Side-chain replacements in a minibinder against an Lrp/AsnC family protein

The starting design is a helical minibinder of 73 residues that lays its first and third helices across the strands and adjoining loops of its target, a predicted Lrp/AsnC family transcription regulator from Thermococci. All structures, and the binding outcomes drawn from them, are computed rather than measured.

Target sequence, possibly a single domain: MIEAIVLIVVKPGNEEKVYQEIIKDPRVKEAYRVYGEYDIIIRIEVPSIEELDRFHDEVLRKIKDIELTETLIASSYRR

Starting binder sequence: MNKLLSLVISIAEFLLRVAISPADRREAERILREAEAIRRRAHYGVSPKDQRRLERYMKMLIKILRRVRREQQ

Predicted starting complex, target first:
Amino acid sequence: MIEAIVLIVVKPGNEEKVYQEIIKDPRVKEAYRVYGEYDIIIRIEVPSIEELDRFHDEVLRKIKDIELTETLIASSYRR
Amino acid sequence: MNKLLSLVISIAEFLLRVAISPADRREAERILREAEAIRRRAHYGVSPKDQRRLERYMKMLIKILRRVRREQQ
């Protein structure tokens, strides 16, 4: 299982719409609207790097009002 | 449960599982202890003072996350 944090910048005025779309996906375990350089921060859990790529392609890339994402990855299993 | 509180705890725990500087590790550990204390006293909800603390902790955690992101590049 892989854990990732995604930092998201959204086109102004679309923050709540994008937030509500993102939280529909069950891989998103936590999400919060933030202020400052980013608009949304999410925590996701996926079984593999391949599924992380699919999450980016299926969810984030399809949301046109997202301007930027930055992803940090930590493996939940090193054992 | 308060969404900000839950996320602050989760991000602090995330940061303790990745390679970060000793200073950033101490800060994440301190934030985790403080957020867990807030959780313990929040039987009737998170106080306005504690909500402001959590907002500050989130800003600090985002700064650490940005440093980690640059190091993973």

Residues belong to the binder unless marked as the target's. On helix 1, S6 and S10 hydrogen-bond to target E30, F14 rests against the strands, and R17 pairs with target E3. On helix 3, I62, L65 and V68 cover a largely hydrophobic surface, while R66 reaches the target loop bearing E37 and Y38.

Design 1 combines L7->A, R66->V and Q72->L. Originally, L7 contacts target E30 and Y32, R66 engages target E37 and Y38, and Q72 hydrogen-bonds to the backbone of target I73. The combination is predicted to weaken binding. A7 only grazes target E30, V66 retains just target Y38, and L72 has no lasting partner. Lost packing and lost polar bonds may both contribute.

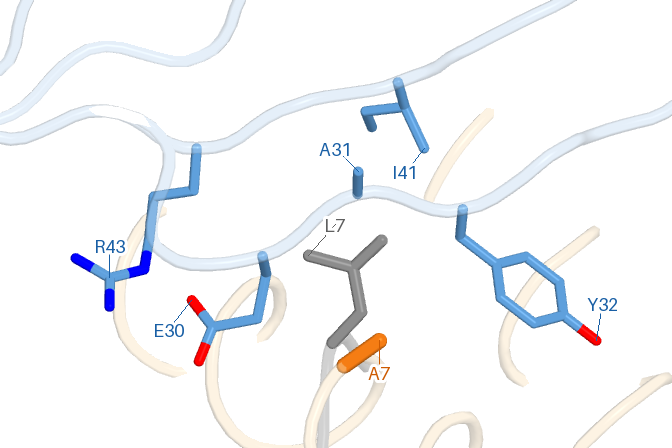
L7->A beside target E30, Y32 and I41, with the old side chain gray, the new one orange and target residues blue. These views use one predicted model apiece and draw its polar contacts as dashes; the text follows the consensus of the predictions, so the two can differ.

Design 2 makes H43->P in the starting design, at a loop position with no regular target contact. The replacement is predicted to be harmless, but is not retained. Proline also stays off the target, which probably explains the indifference.

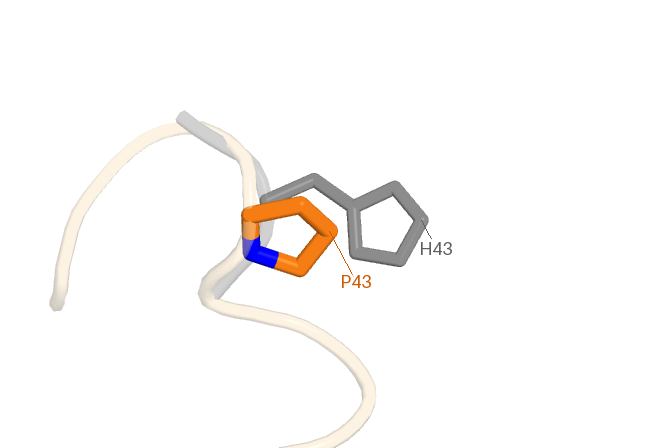
H43->P, with no target residue near enough to draw.

Design 3 carries F14->Y, I62->N and R69->N. F14 spans target E3 to I5 and L72 to A74, I62 meets target V34 and Y38, and R69 leans on target L72. The modelled interface deteriorates sharply, and the starting design stays. No reliable placement emerges, so new contacts cannot be described. Adding polar groups to a hydrophobic surface is a plausible cause.

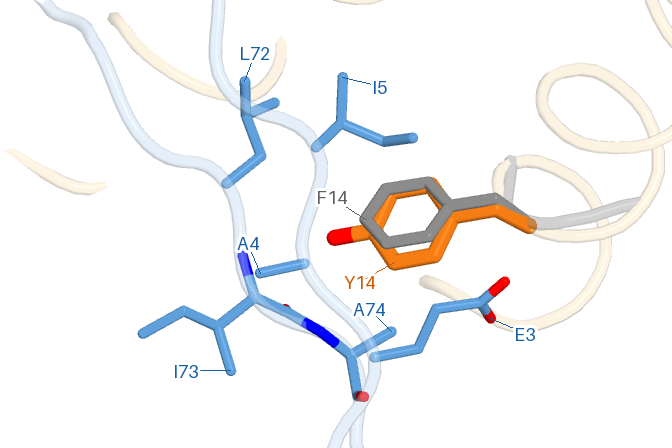
F14->Y, overlaid on the earlier pose, with target E3, I5, L72 and A74.

Design 4 introduces Q51->M on helix 3, where glutamine only brushes target Y32. This is expected to enhance affinity, and the design becomes the current lead. Methionine makes the same marginal contact, so the contacts do not explain the gain.

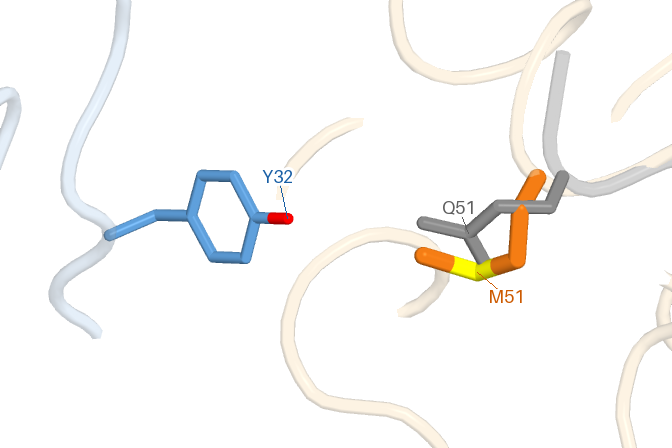
Q51->M beside target Y32.

Design 5 brings together K3->P, L7->M and R39->L. K3 skims target Y19 and Y32, L7 lies against target E30 and Y32, and R39 on helix 2 is outside the interface. The modelled interface improves, and all three replacements join the current lead. P3 settles against target Y32, while M7 keeps the leucine's contacts and extends to target A31, I41 and I42. The longer, flexible methionine may fit the strand surface better, although its effect is not isolated.

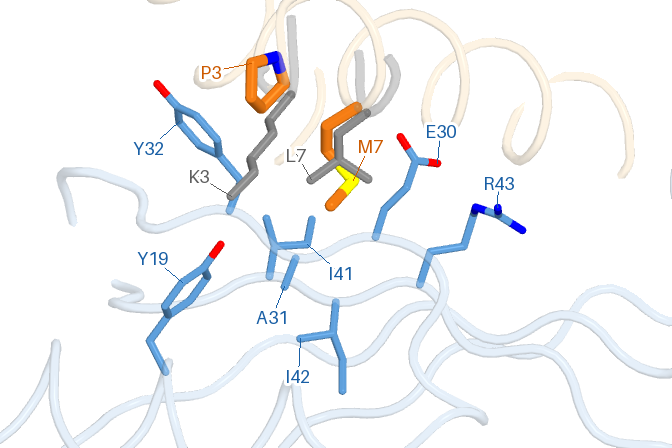
L7->M and K3->P with target Y19, E30, A31, Y32, I41 and I42.

Design 6 tests S10->R, at a serine hydrogen-bonded to target E30. The replacement is predicted to be harmful and is dropped. Arginine forms a salt bridge with target E30 but lies against the positively charged target R43, and the hydrogen bonds from S6 and M7 to target E30 disappear. Repulsion and the disturbed network probably outweigh the new ion pair.

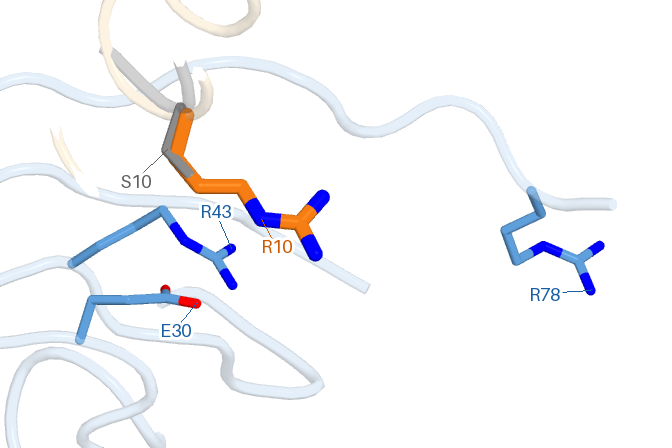
S10->R with target E30, R43 and R78.

Design 7 makes I20->R at a loop position that has no consistent partner on the target. It is predicted to strengthen binding and enters the current lead. R20 likewise stays clear of the target. Elsewhere, I62 gains contact with target L7 and R66 loses its packing against target E37, shifts that offer no clear explanation.

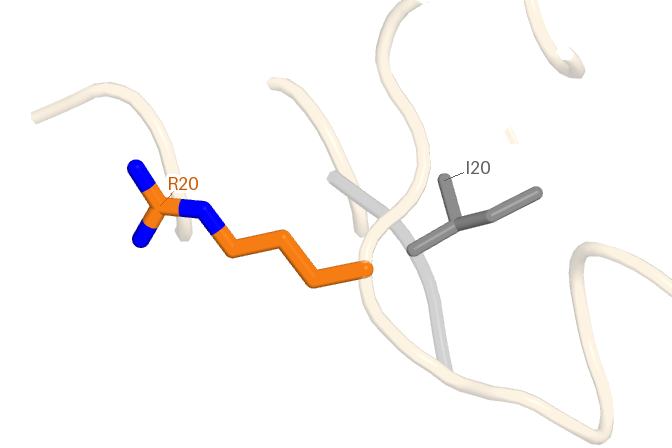
I20->R, with no target residue within drawing range.

Design 8 combines M7->V, M58->R and L65->I. M7 covers target E30 to Y32 and I41, M58 meets target V34 and I41, and L65 contacts target I5, L7 and L72. The set is expected to reduce affinity greatly and is discarded. V7 keeps only target Y32, R58 trades target I41 for a hydrogen bond to the backbone of target Y35, and I65 loses target I5. Thinner hydrophobic coverage of the strands seems the likely cost.

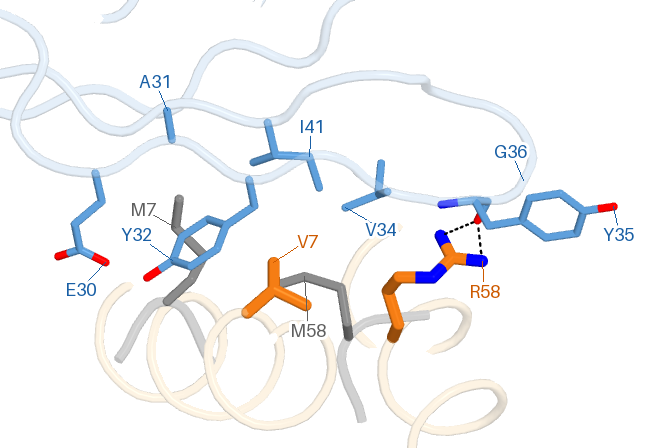
M7->V and M58->R with target E30, Y32, V34, Y35 and I41.

Design 9 contains I11->E, K59->Q and L65->G. I11 rests on target I41, K59 grazes target Y35, and L65 sits among target I5, L7 and L72. These replacements are predicted to be severely damaging and are not kept. The binder can no longer be placed with confidence. A carboxylate facing a nonpolar surface, and a glycine that removes packing and loosens the helix, could each be responsible.

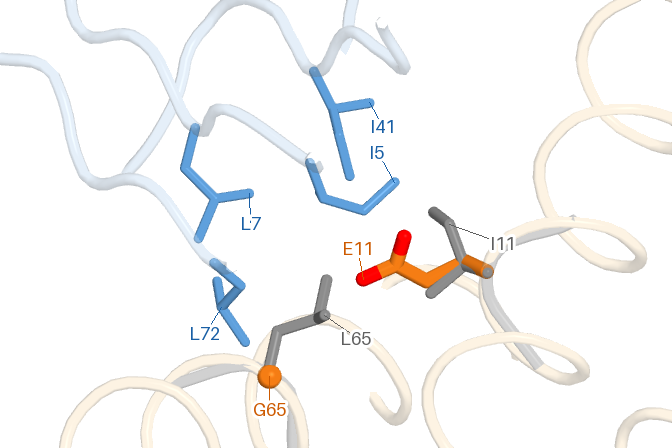
I11->E and L65->G, overlaid on the earlier pose, with target I5, L7, I41 and L72.

Design 10 makes R66->K, where arginine forms a salt bridge with target E37 and a hydrogen bond with target Y38. Lysine is predicted to be tolerated, without displacing the current lead. It preserves the salt bridge and lies against both residues, suggesting that the hydrogen bond is dispensable when a long cationic side chain remains.

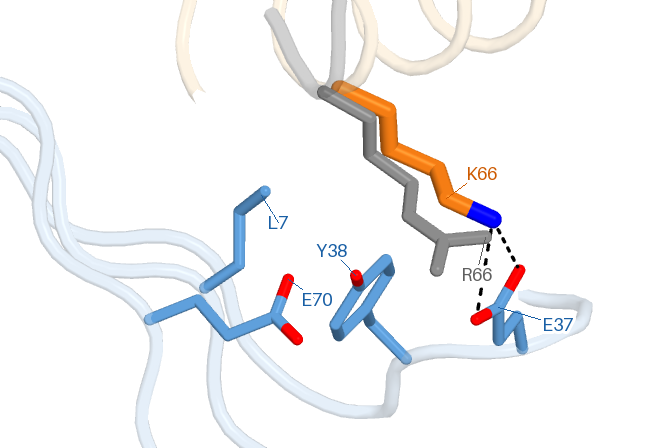
R66->K with target L7, E37, Y38 and E70.

Design 11 applies L65->I alone, at the leucine facing target I5, L7 and L72. Predicted binding is essentially unchanged, and leucine stays. Isoleucine loses target I5 but holds target L7 and L72, which apparently suffices. The loss in design 8 therefore probably involves position 7, position 58 or both.

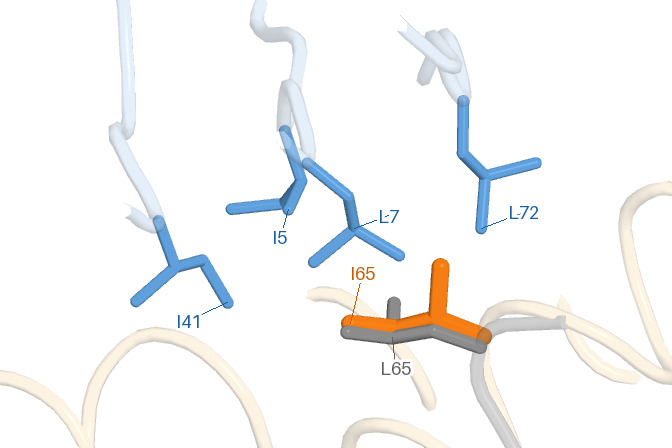
L65->I with target I5, L7, I41 and L72.

Design 12 joins M7->L, S10->R and R69->H. M7 reaches target E30 to Y32 and I41, S10 bonds to target E30, and R69 lies along target E70 and L72. The modelled interface deteriorates, so the current lead stands. Leucine gives up target A31 and I41, R10 again approaches target R43, and H69 keeps the arginine's partners. S10->R, already unfavorable alone, may account for much of the result.

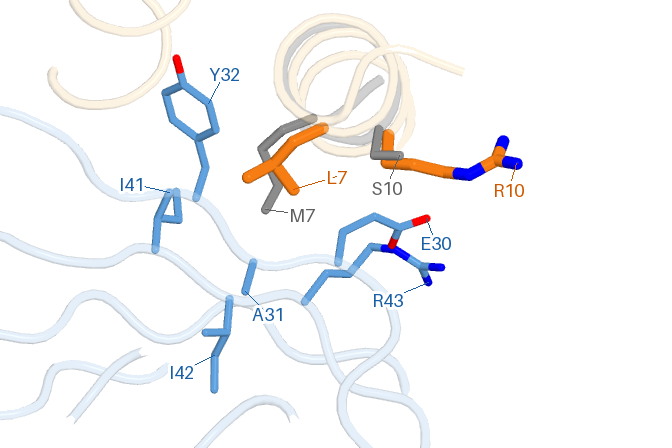
M7->L and S10->R with target E30, A31, Y32, I41 and R43.

Design 13 comprises P3->F, V18->W and R66->K. P3 touches target Y32, V18 sits against target A74, and R66 engages target E37 and Y38. Together they are predicted to weaken binding markedly, and none is adopted. F3 still meets target Y32 and K66 keeps the salt bridge. W18 hydrogen-bonds to target E3 and contacts target A74 and Y77, while S6 and M7 lose their bonds to target E30. Since lysine alone is tolerated, suspicion falls on the bulky aromatics.

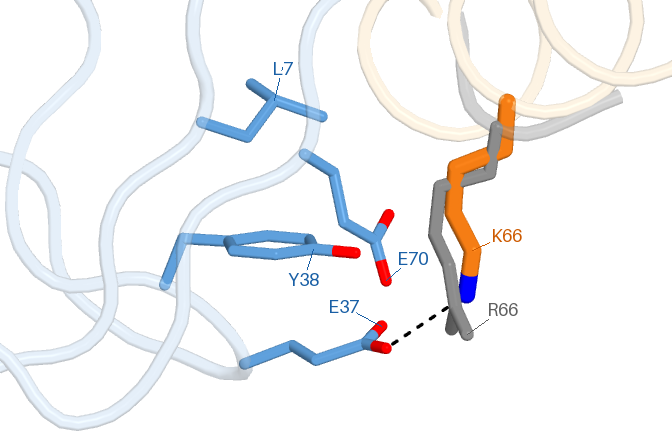
R66->K with target L7, E37, Y38 and E70.

Design 14 introduces S10->D, L65->T and R69->G. S10 bonds to target E30, L65 covers target I5, L7 and L72, and R69 contacts target E70 and L72. The combination is expected to reduce affinity and is set aside. D10 pairs with target R43 but sits beside the acidic target E30, mirroring the conflict seen with arginine. T65 keeps its partners with a more polar side chain, and G69 scarcely reaches target L72. Any of these could contribute.

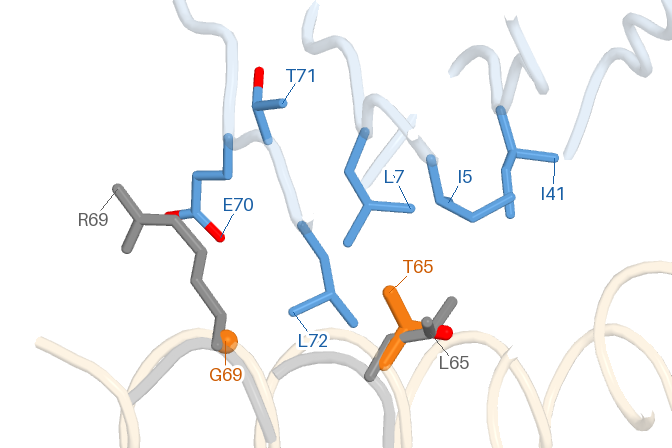
L65->T and R69->G with target I5, L7, E70 and L72.

Design 15 carries L4->Y, R17->S and Q72->W. L4 adjoins target Y32, R17 forms a salt bridge with target E3, and Q72 bonds to the backbone of target I73. The set is predicted to be very harmful and is not carried forward. Y4 and W72 lie against the same neighbors, but the backbone bond and the salt bridge are gone, with S17 merely skimming target A74. Aromatic bulk apparently cannot replace these polar links.

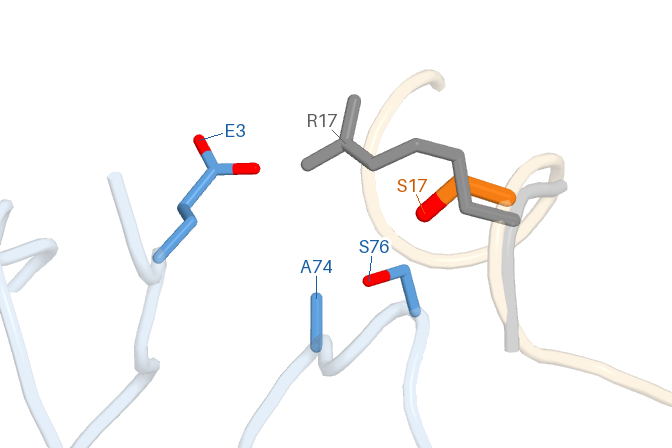
R17->S with target E3, A74 and S76.

Design 16 makes R69->L, where arginine runs alongside target E70 and L72. The modelled interface holds steady, and the current lead is kept. Leucine touches the same residues, so this position probably contributes through its aliphatic portion more than its charge.

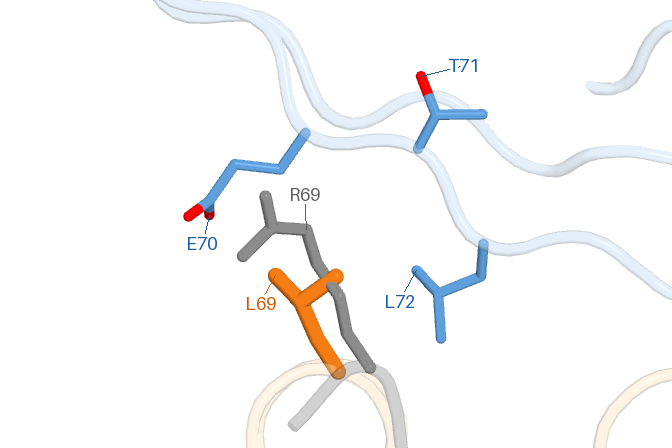
R69->L with target E70, T71 and L72.

Design 17 combines S6->M, S10->E and E55->W. Both serines hydrogen-bond to target E30, and E55 on helix 3 does so to target Y32. These replacements are expected to reduce affinity substantially and are dropped. M6 finds no stable partner, and E10 pairs with target R43 but lies near the acidic target E3 and E30. W55 spreads over target Y32, V34 and Y35. Charge repulsion and the lost serine bonds are plausible causes.

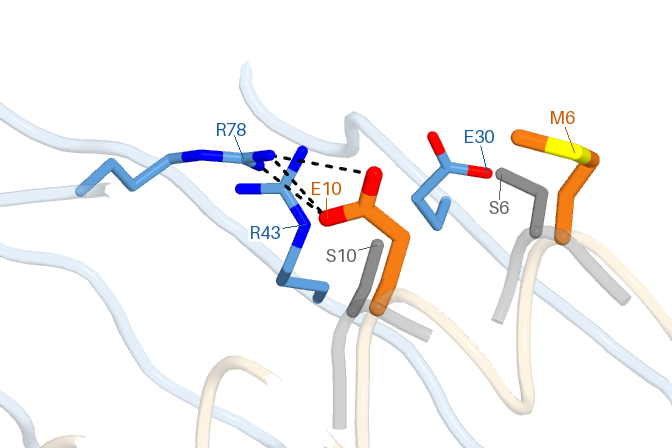
S10->E and S6->M with target E30, R43 and R78.

Design 18 tests E55->D, shortening the side chain that hydrogen-bonds to target Y32. The change is predicted to be harmless, though glutamate is retained. Aspartate makes no persistent contact, which implies that this bond adds little.

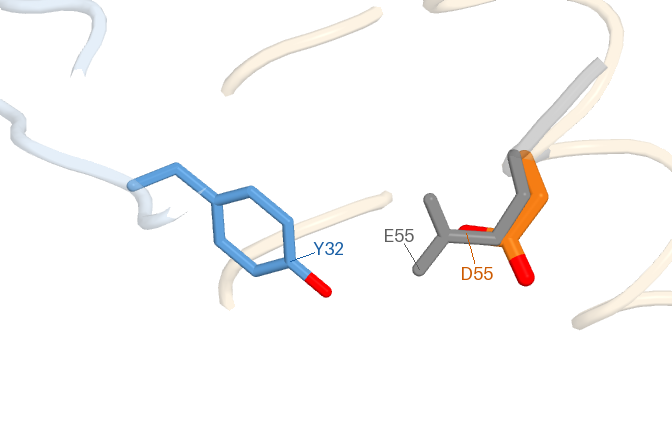
E55->D beside target Y32.

Design 19 applies V18->W alone, at the valine resting on target A74. It is predicted to be strongly damaging and is rejected. Tryptophan hydrogen-bonds to target E3 and contacts target A74 and S75, but F14 loses target A4 and I73, and M7 loses its backbone hydrogen bond with target E30. The large ring probably disturbs the seating of helix 1, which could also explain design 13.

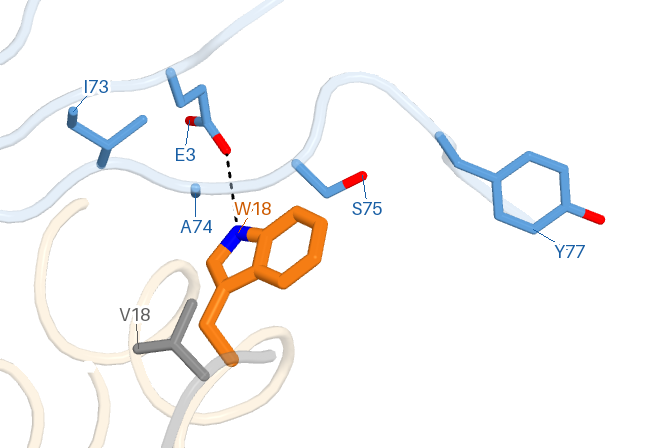
V18->W with target E3, I73, A74, S75 and Y77.

The best design overall is design 7, which carries K3->P, L7->M, I20->R, R39->L and Q51->M. Its interface is modelled with confidence, and its predicted binding is far better than that of the starting design.

Final binder sequence: MNPLLSMVISIAEFLLRVARSPADRREAERILREAEAILRRAHYGVSPKDMRRLERYMKMLIKILRRVRREQQ

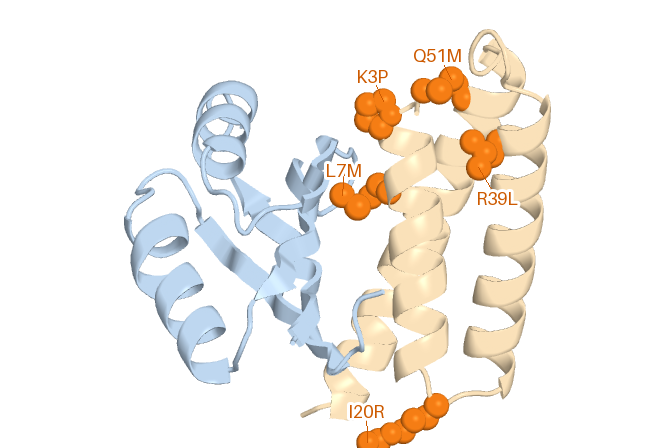
The final complex, with the target pale blue, the binder pale orange and side chains that differ from the start as orange spheres.

The predictions favor a hydrophobic face over the target's strands, formed by M7, I11, F14 and V18 on helix 1 and M58, I62, L65 and V68 on helix 3, with P3 and L4 against target Y32. Position 7 appears to suit a long, flexible side chain, position 18 a compact one, and position 65 either leucine or isoleucine. Around this face, they favor small neutral hydrogen-bonding residues at positions 6 and 10 for target E30, cations at 17 and 66 for target E3 and E37, and glutamine at 72 for the backbone of target I73. Many of these preferences rest on combined replacements, whereas single replacements show latitude at 55 and 69.

The clearest things to avoid are tryptophan at position 18 and arginine at position 10, where either charge meets a like charge on target E30 or R43. Combinations that shrink the hydrophobic face or make it polar also fare poorly in the models, and a new contact seems of little use when it unsettles those around it.